# Fitting a nanobody to a helix, a strand and a loop

A leucine on one of the target's helices sits where a nanobody's first two binding loops meet its framework, and all of them lean on it. Beside it lie a strand with exposed backbone and a few charged side chains. The target is a polymerase nucleotidyl transferase domain-containing protein from Pseudomonadota, possibly just one domain of it. Every structure and binding effect described here is computed, and none is measured.

Target: MERAAFLSVRLPPEIRNRIKAAAAARGLSVQDLVGSLVERFLAELDCRSPTLPEMLARLRAQELILRQRGIESLWIVGSAPRGEARPGSSIDLIVEFAPGAPNSLAGLTSLRAALSETVGGSVNLAEWGVLREPARDQVEREAVRVF

Starting nanobody: EVQLVESGGGLVQAGDSLRLSCTASGRTGSIHAVAWFRQAPGKEREFVSVIRISADSIDYADSVRGRFSISADSAKNTVYLQMNSLKPEDTAVYYCAVTLRFVREGVLSPDDVDHWGQGTQVTVSS

Predicted starting complex, target first:
């Protein structure tokens, strides 16, 4: 944990008094109780995986930029299209590059990071053109086309 | 296609360190993960470590955890395996390996590998 920082909020007296009483009933300081509530709220936000419609909307909004990076087609596969995504699950993306697009390890690293930022979750990336059976058949059955 | 060249092997004493390099060429943007495997005489290839470049994750075999570390320099298309506190049982041919398809977290098997390097010999004398 980084060094503690100060945060203050003005609350109605009734709410403040109820929080003080709740902390006392639990044997906690107000700081500990409120701190734990904030941490729980943030953990809940982090645990919410983007939904398939949210992922599609976010990725499609970046279509022009992604095409400028040499992406011809982009697909979502894996647990999200099946409705089986769990909190913290990685998001599996299949990419097809335009002919002649640059193809490097540094470019791959940068692209993965950009896609993860865009979609709001951890991303696994694979290229369509190098897939072999049975992975290719699975993608064809399950993939959701982004663009 | 992807081609792999390993280097950095050699003969060392127990307790020494070595750093192996694996340089990739060709369509390196197609790589999902780069791994190291090793094969001791008379044994099957066994997993050592993996860095999943397209997923930003790393795993190690239990036998090397804490002694070996894997890293990548994407600008140089190179993956390194730093091997510290070497033991005679680490003696093997070390192979660089790539996967182009998704692989699950944890230990990889040889069946997960799409391309192999030629290998580099590491010999640790007692």
């Amino acid at each position: 944990m980084e060094r503690a920082a100060f945060l203050s909020v003005r609350l109605p007296p009734e709410i403040r008094n109820r929080i003080k009483a709740a902390a006392a009933a639990r044997g906690l300081s107000v700081q500990d109780l409120v701190g734990s509530l904030v941490e729980r709220f943030l953990a809940e936000l982090d645990c919410r995986s983007p939904t398939l419609p949210e992922m599609l909307a976010r990725l499609r909004a970046q279509e022009l930029i992604l095409r400028q990076r040499g992406i011809e087609s982009l697909w979502i596969v894996g647990s999200a299209p099946r409705g089986e995504a769990r909190p913290g699950s990685s998001i599996d993306l299949i990419v097809e590059f335009a002919p002649g697009a640059p193809n490097s390890l540094a470019g791959l690293t940068s692209l993965r990071a950009a896609l993860s930022e865009t979609v709001g979750g951890s991303v696994n990336l694979a290229e369509w053109g190098v897939l072999r059976e049975p992975a290719r058949d699975q993608v064809e059955r399950e993939a959701v086309r982004v663009f | 296609e992807v081609q792999l060249v390993e280097s950095g092997g050699g003969l060392v004493q127990a307790g020494d360190s070595l750093r192996l390099s694996c340089t990739a060429s060709g369509r390196t943007g197609s790589i999902h993960a780069v791994a190291w495997f090793r094969q001791a005489p008379g044994k099957e290839r066994e997993f050592v470590s993996v860095i999943r470049i397209s997923a930003d994750s790393i795993d190690y075999a239990d036998s090397v955890r804490g002694r070996f570390s894997i890293s990548a320099d994407s600008a140089k298309n190179t993956v390194y395996l730093q091997m510290n506190s070497l033991k005679p049982e680490d003696t093997a041919v070390y192979y660089c390996a790539v996967t182009l398809r998704f692989v699950r977290e944890g230990v990889l098997s040889p069946d997960d590998v799409d391309h192999w390097g030629q290998g580099t010999q590491v010999t640790v004398s007692s």

Residues are numbered sequentially along each chain, without an antibody numbering scheme. That leucine is the target's L105. The nanobody's binding loops are CDR1, CDR2 and CDR3, and every replacement is in the nanobody. Each mutant is made from, and compared with, the best design so far, called the working design.

## The target's strand and its neighbors

The first mutant combines R27K, D56L and F102Y. R27 in CDR1 forms a salt bridge with the target's E127 and touches its N103. D56 in CDR2 rests against the target's R112, while F102 in CDR3 covers its D92, I94 and N124 through A126.

By the model, this mutant is far less likely to bind, and no reliable complex emerges. Shortening a positive side chain or putting leucine beside an arginine could each hurt, but the effects cannot be separated.

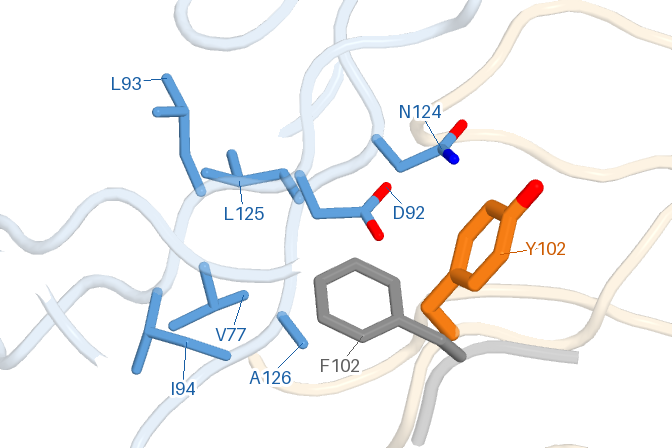
F102Y laid onto the earlier pose near the target's D92, I94 and N124 through A126, with the old side chain gray, the new one orange and target residues blue. Dashes in these pictures mark polar contacts in a single prediction; the text counts only contacts that most of the models share.

Next come H32Y, I53V and S54L. H32 in CDR1 hydrogen-bonds to the backbone of the target's L125. In CDR2, I53 lies against the target's L105 and L108. S54 touches L108 and L125, bonding to the latter's backbone through both its own backbone and its hydroxyl.

The result is expected to be a much weaker binder, with no dependable placement. Reshaping several neighbors at once may spoil the fit against the strand.

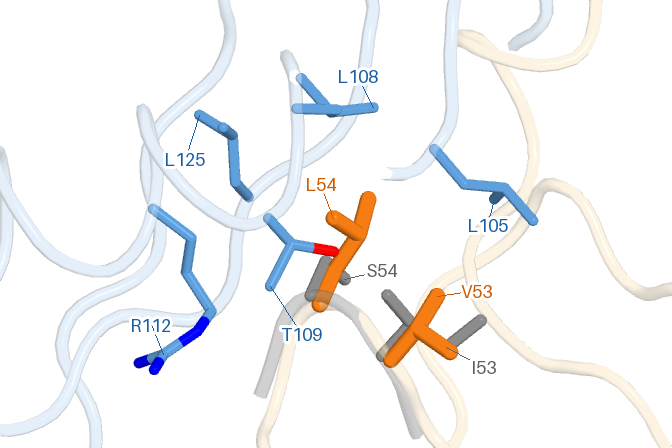
S54L and I53V beside the target's L105, L108, T109, R112 and L125.

S54V changes only that serine, trading the hydroxyl that bonds to the target's L125 for a branched hydrocarbon. It is far inferior by the score, and the model cannot settle on a pose. Valine branches right next to the backbone, which may be awkward where the two chains approach so closely.

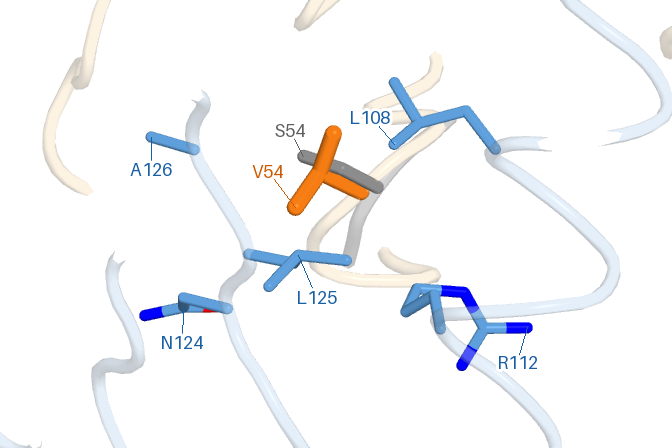
S54V among the target's L108, R112, N124, L125 and A126.

In CDR1, S30N replaces a serine that hydrogen-bonds to the target's E127 and touches its V130. This is expected to reduce affinity sharply, and the predicted complex becomes uncertain. Asparagine can also donate a hydrogen bond, but its longer reach probably misplaces the donor.

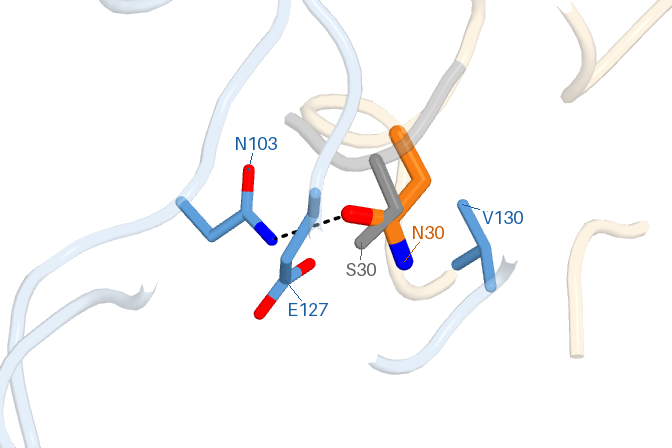
S30N with the target's N103, E127 and V130.

The following mutant carries S54A, I58T and V103G. S54 is again the serine against the target's L108 and L125, while the nanobody's I58 in CDR2 and V103 in CDR3 have no steady contact with the target.

The model finds this one more likely to bind, and it becomes the working design. A54 keeps the packing and the backbone-to-backbone bond, so the hydroxyl appears dispensable. T58 stays clear of the target, and G103 only grazes its N124. Elsewhere, the nanobody's H32 gains a hydrogen bond to N124, its S30 loses touch with the target's V130, and its R101 now lies near the target's R132. No single replacement can take the credit.

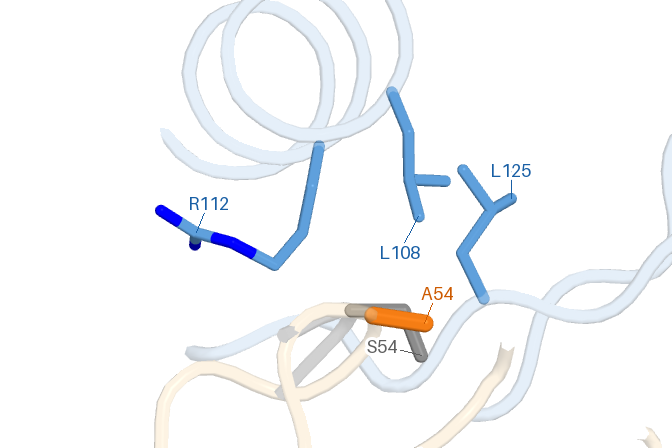
S54A beside the target's L108, R112 and L125.

## The binding loops and the target's charges

A33S adds a hydroxyl to a CDR1 residue that makes no lasting contact with the target. The mutant is superior by the score, and S33 is carried forward. The serine makes no steady contact either, so the contacts do not explain the gain.

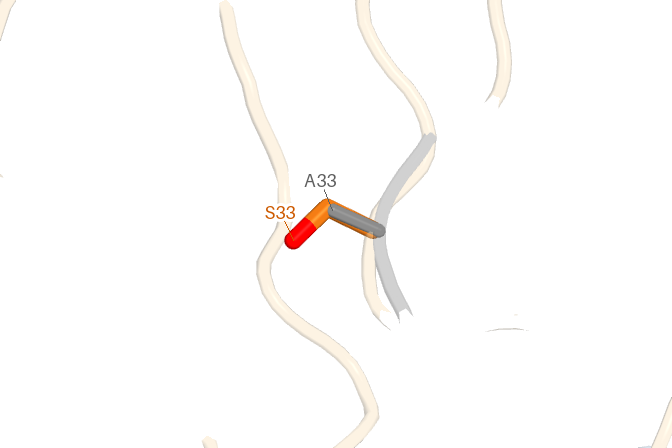
A33S, with no target residue close enough to be drawn.

R27E, L100F and D114H arrive together. R27 pairs with the target's E127. In CDR3, L100 rests on the target's V130, and D114 at this stage has a salt bridge to its R132.

A far weaker binder is expected, and the model offers no trustworthy pose. E27 would face another acid and H114 lacks the charge to pair with arginine, so either could be responsible.

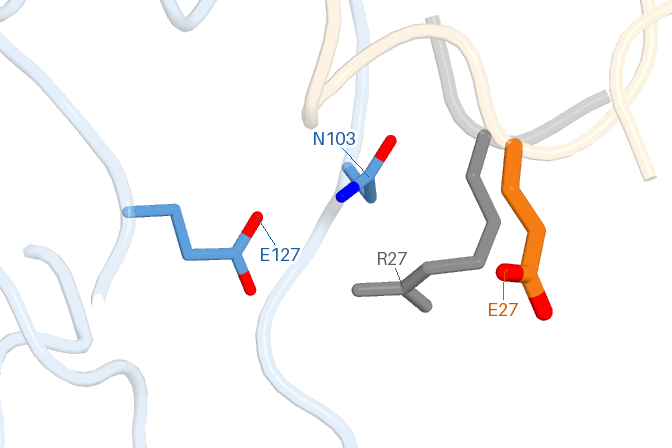
R27E laid onto the earlier pose, near the target's N103 and E127.

Another mutant joins H32L, I53T and F102E. H32 bonds to the target's N124, I53 sits on its L105 and L108, and F102 spreads over its V77, D92, I94 and N124 through A126.

Binding is much less likely by the model, which finds no convincing arrangement. Plausibly the chemistry is mismatched throughout: leucine cannot make the hydrogen bond, threonine brings polarity to a greasy patch, and glutamate would approach the acidic D92.

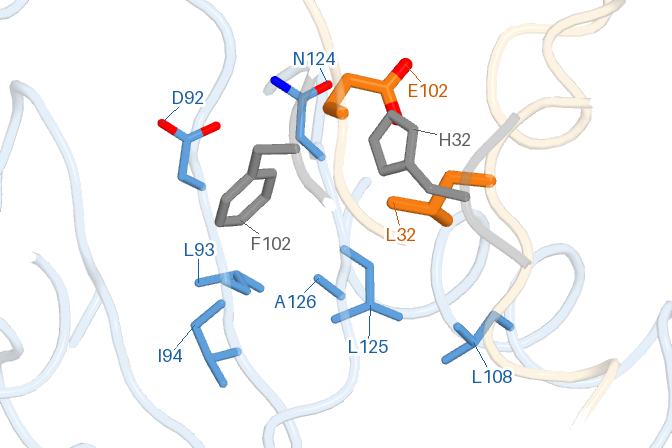
F102E and H32L with the target's D92, I94, L108 and N124 through A126.

R27N changes only the arginine that reaches the target's N103 and E127. The replacement is expected to reduce affinity greatly, and it leaves the pose unresolved. Asparagine is short and neutral, so losing the salt bridge is the likely cause.

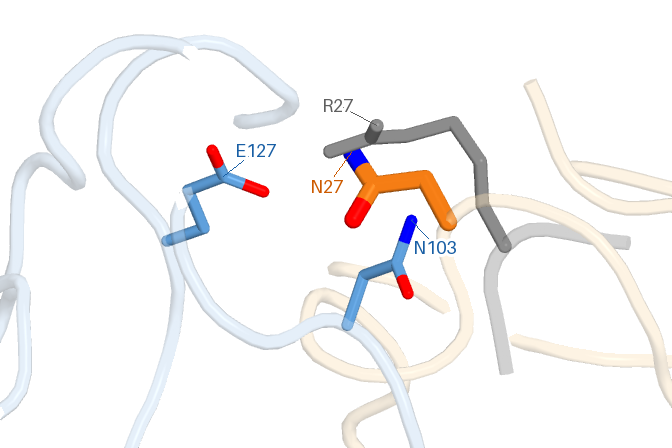
R27N near the target's N103 and E127.

## The target's loop and the helix arginine

R101Q, in CDR3, replaces an arginine that lies close to the target's R132, positive charge beside positive charge. It is expected to enhance affinity and joins the working design.

Q101 hydrogen-bonds to the backbone of the target's V130 and R132 and nestles against L131 and R132. The likely benefit is twofold: the repulsion disappears, and a neutral amide finds partners along the loop's backbone.

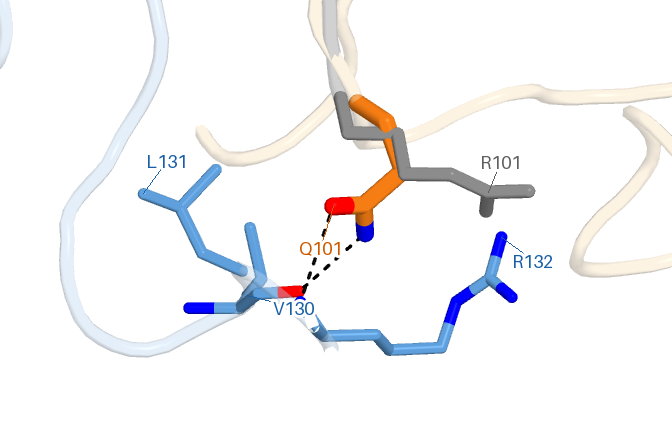
R101Q against the target's V130, L131 and R132.

D56Q puts the same amide in CDR2, in place of an aspartate that by now forms a salt bridge with the target's R112. By the score, the mutant is markedly inferior.

Q56 merely brushes the target's T109. The nanobody's A54 shifts toward R112, giving up its contact with the target's L108 and its backbone bond to L125, and H32 lets go of N124. The charge pair seems to hold CDR2 in position along the strand.

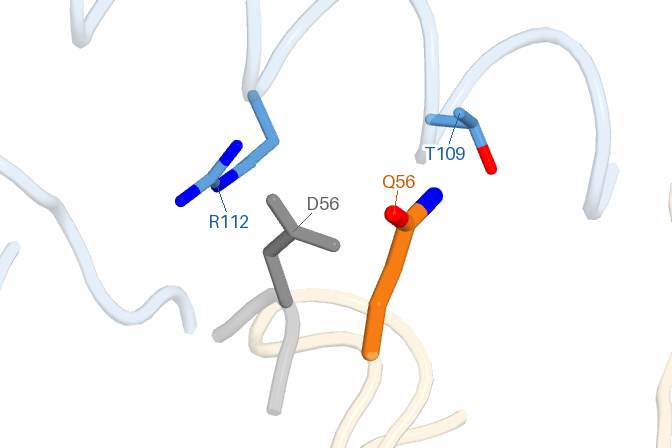
D56Q with the target's T109 and R112.

## Across the binding face

G29K, A54M and F102Y touch every binding loop. G29 bonds through its backbone to the target's N103, A54 lies against its L108 and L125, and F102 covers the patch around its I94.

The mutant is about as likely to bind, by the model, so the working design stands. K29 keeps the backbone bond and adds packing on the target's F97, N103 and L108. M54 retains alanine's contacts, which suggests that size alone is not the limit there. Y102 touches a narrower patch of I94, A126 and L131, and the nanobody's T28 leaves the target's L105 for more bonding to N103. Gains and losses may be cancelling.

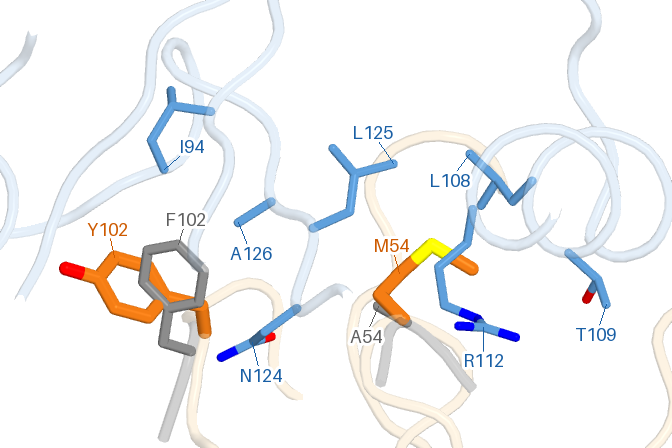
F102Y and A54M with the target's I94, L108, T109, R112 and N124 through A126.

R27K, S30Y and H32F all fall in CDR1. R27 holds the salt bridge to the target's E127, S30 now hydrogen-bonds to its N103 and E127, and H32 bonds to its N124.

Together they are expected to make a much weaker binder. K27 loses the salt bridge and scarcely reaches N103. Y30 lies against the target's F97, N103, E127 and V130, and F32 against N124 and L125, but neither keeps a hydrogen bond. Aromatic packing appears to be a poor substitute for these polar links.

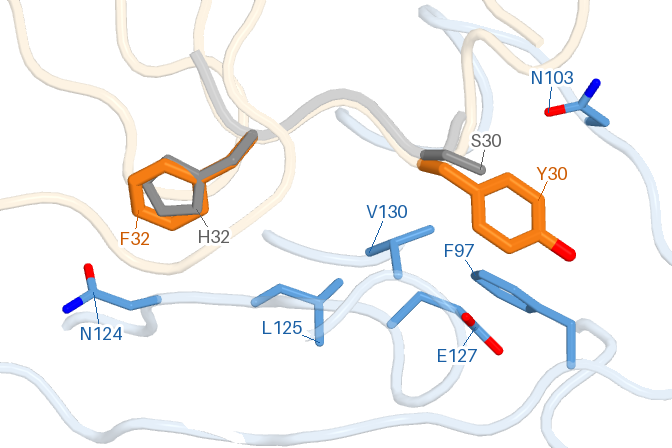
S30Y and H32F among the target's F97, N103, N124, L125, E127 and V130.

In CDR3, D114W exchanges the aspartate paired with the target's R132 for tryptophan. The model rates it far less likely to bind and gives no firm pose. A ring can stack on arginine, but here it probably cannot make up for the lost charge, and its bulk may interfere.

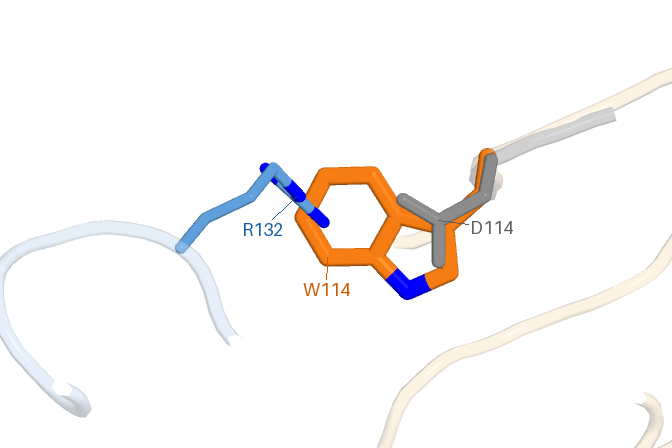
D114W laid onto the earlier pose, beside the target's R132.

## The target's hydrophobic contacts

I31K replaces the CDR1 isoleucine resting on the target's L105. A steep reduction in affinity is expected, with no credible complex. Pressing a charged side chain against leucine would likely cost both hydrophobic contact and favorable hydration.

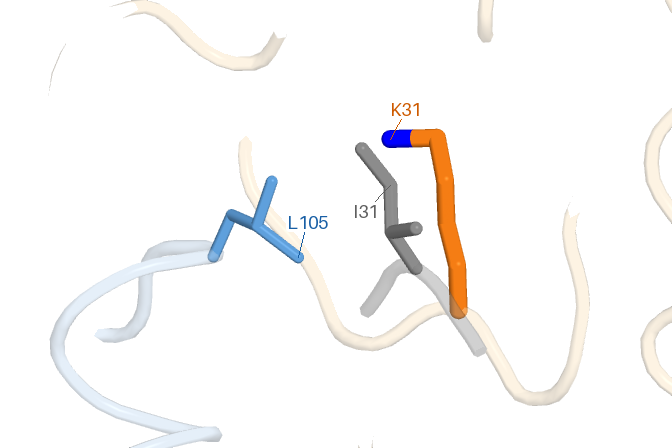
I31K next to the target's L105.

I31L, D56E and D114E each preserve their chemical class. I31 touches the target's L105, while D56 and D114 pair with its R112 and R132, respectively. The combination is far inferior by the score, and its placement is unreliable. Shape and reach evidently may matter as well as chemistry, though the responsible replacement is unknown.

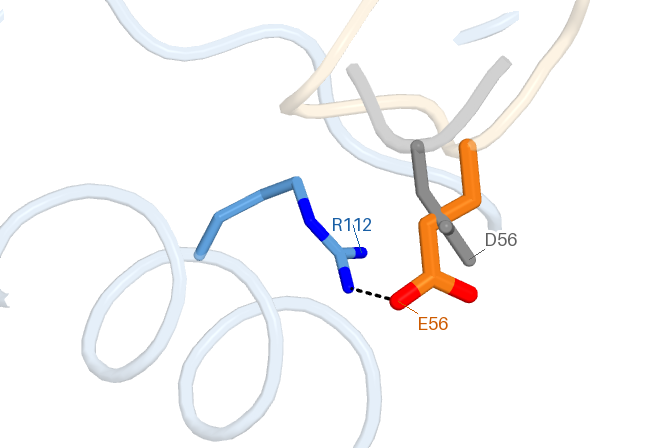
D56E beside the target's R112.

L100F, on its own, enlarges the CDR3 leucine that lies on the target's V130. Expected affinity is essentially unchanged, and leucine stays. F100 touches the same valine and gains no new partner, so this spot seems to accept either hydrophobic side chain.

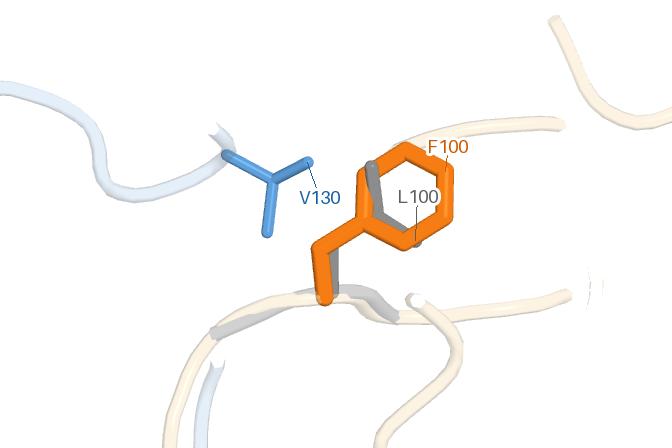
L100F against the target's V130.

## What this target wants

The best design carries A33S, S54A, I58T, R101Q and V103G. It is expected to be a much stronger binder than the starting nanobody, and its interface is predicted with confidence.

Final nanobody: EVQLVESGGGLVQAGDSLRLSCTASGRTGSIHSVAWFRQAPGKEREFVSVIRIAADSTDYADSVRGRFSISADSAKNTVYLQMNSLKPEDTAVYYCAVTLQFGREGVLSPDDVDHWGQGTQVTVSS

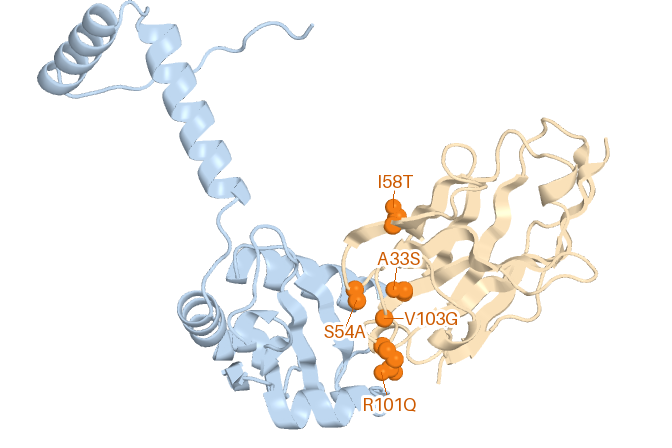
The final complex, with the target pale blue, the nanobody pale orange and side chains that differ from the start as orange spheres.

The predictions favor a hydrophobic center, with the nanobody's I31 and I53 on the target's L105, assisted by T28 and the framework's S74. They also favor F102 over the strands around the target's I94, and leucine or phenylalanine at position 100 against its V130. At nanobody position 54, alanine preserves the backbone bond to the target's L125, and methionine appears tolerated.

Around that center, the model prefers matched charges: the nanobody's R27 with the target's E127, D56 with R112, and D114 with R132. It favors a small donor at nanobody position 30, histidine at 32 for the target's N124, and neutral glutamine at 101 for the loop backbone. Serine at 33 is preferred for reasons the contacts do not show.

The predictions argue against breaking those salt bridges, placing arginine at nanobody position 101, and using lysine at 31, asparagine at 30 or valine at 54. Even conservative replacements fare poorly in some combinations, so the modelled interface seems to need the right geometry as well as the right chemistry.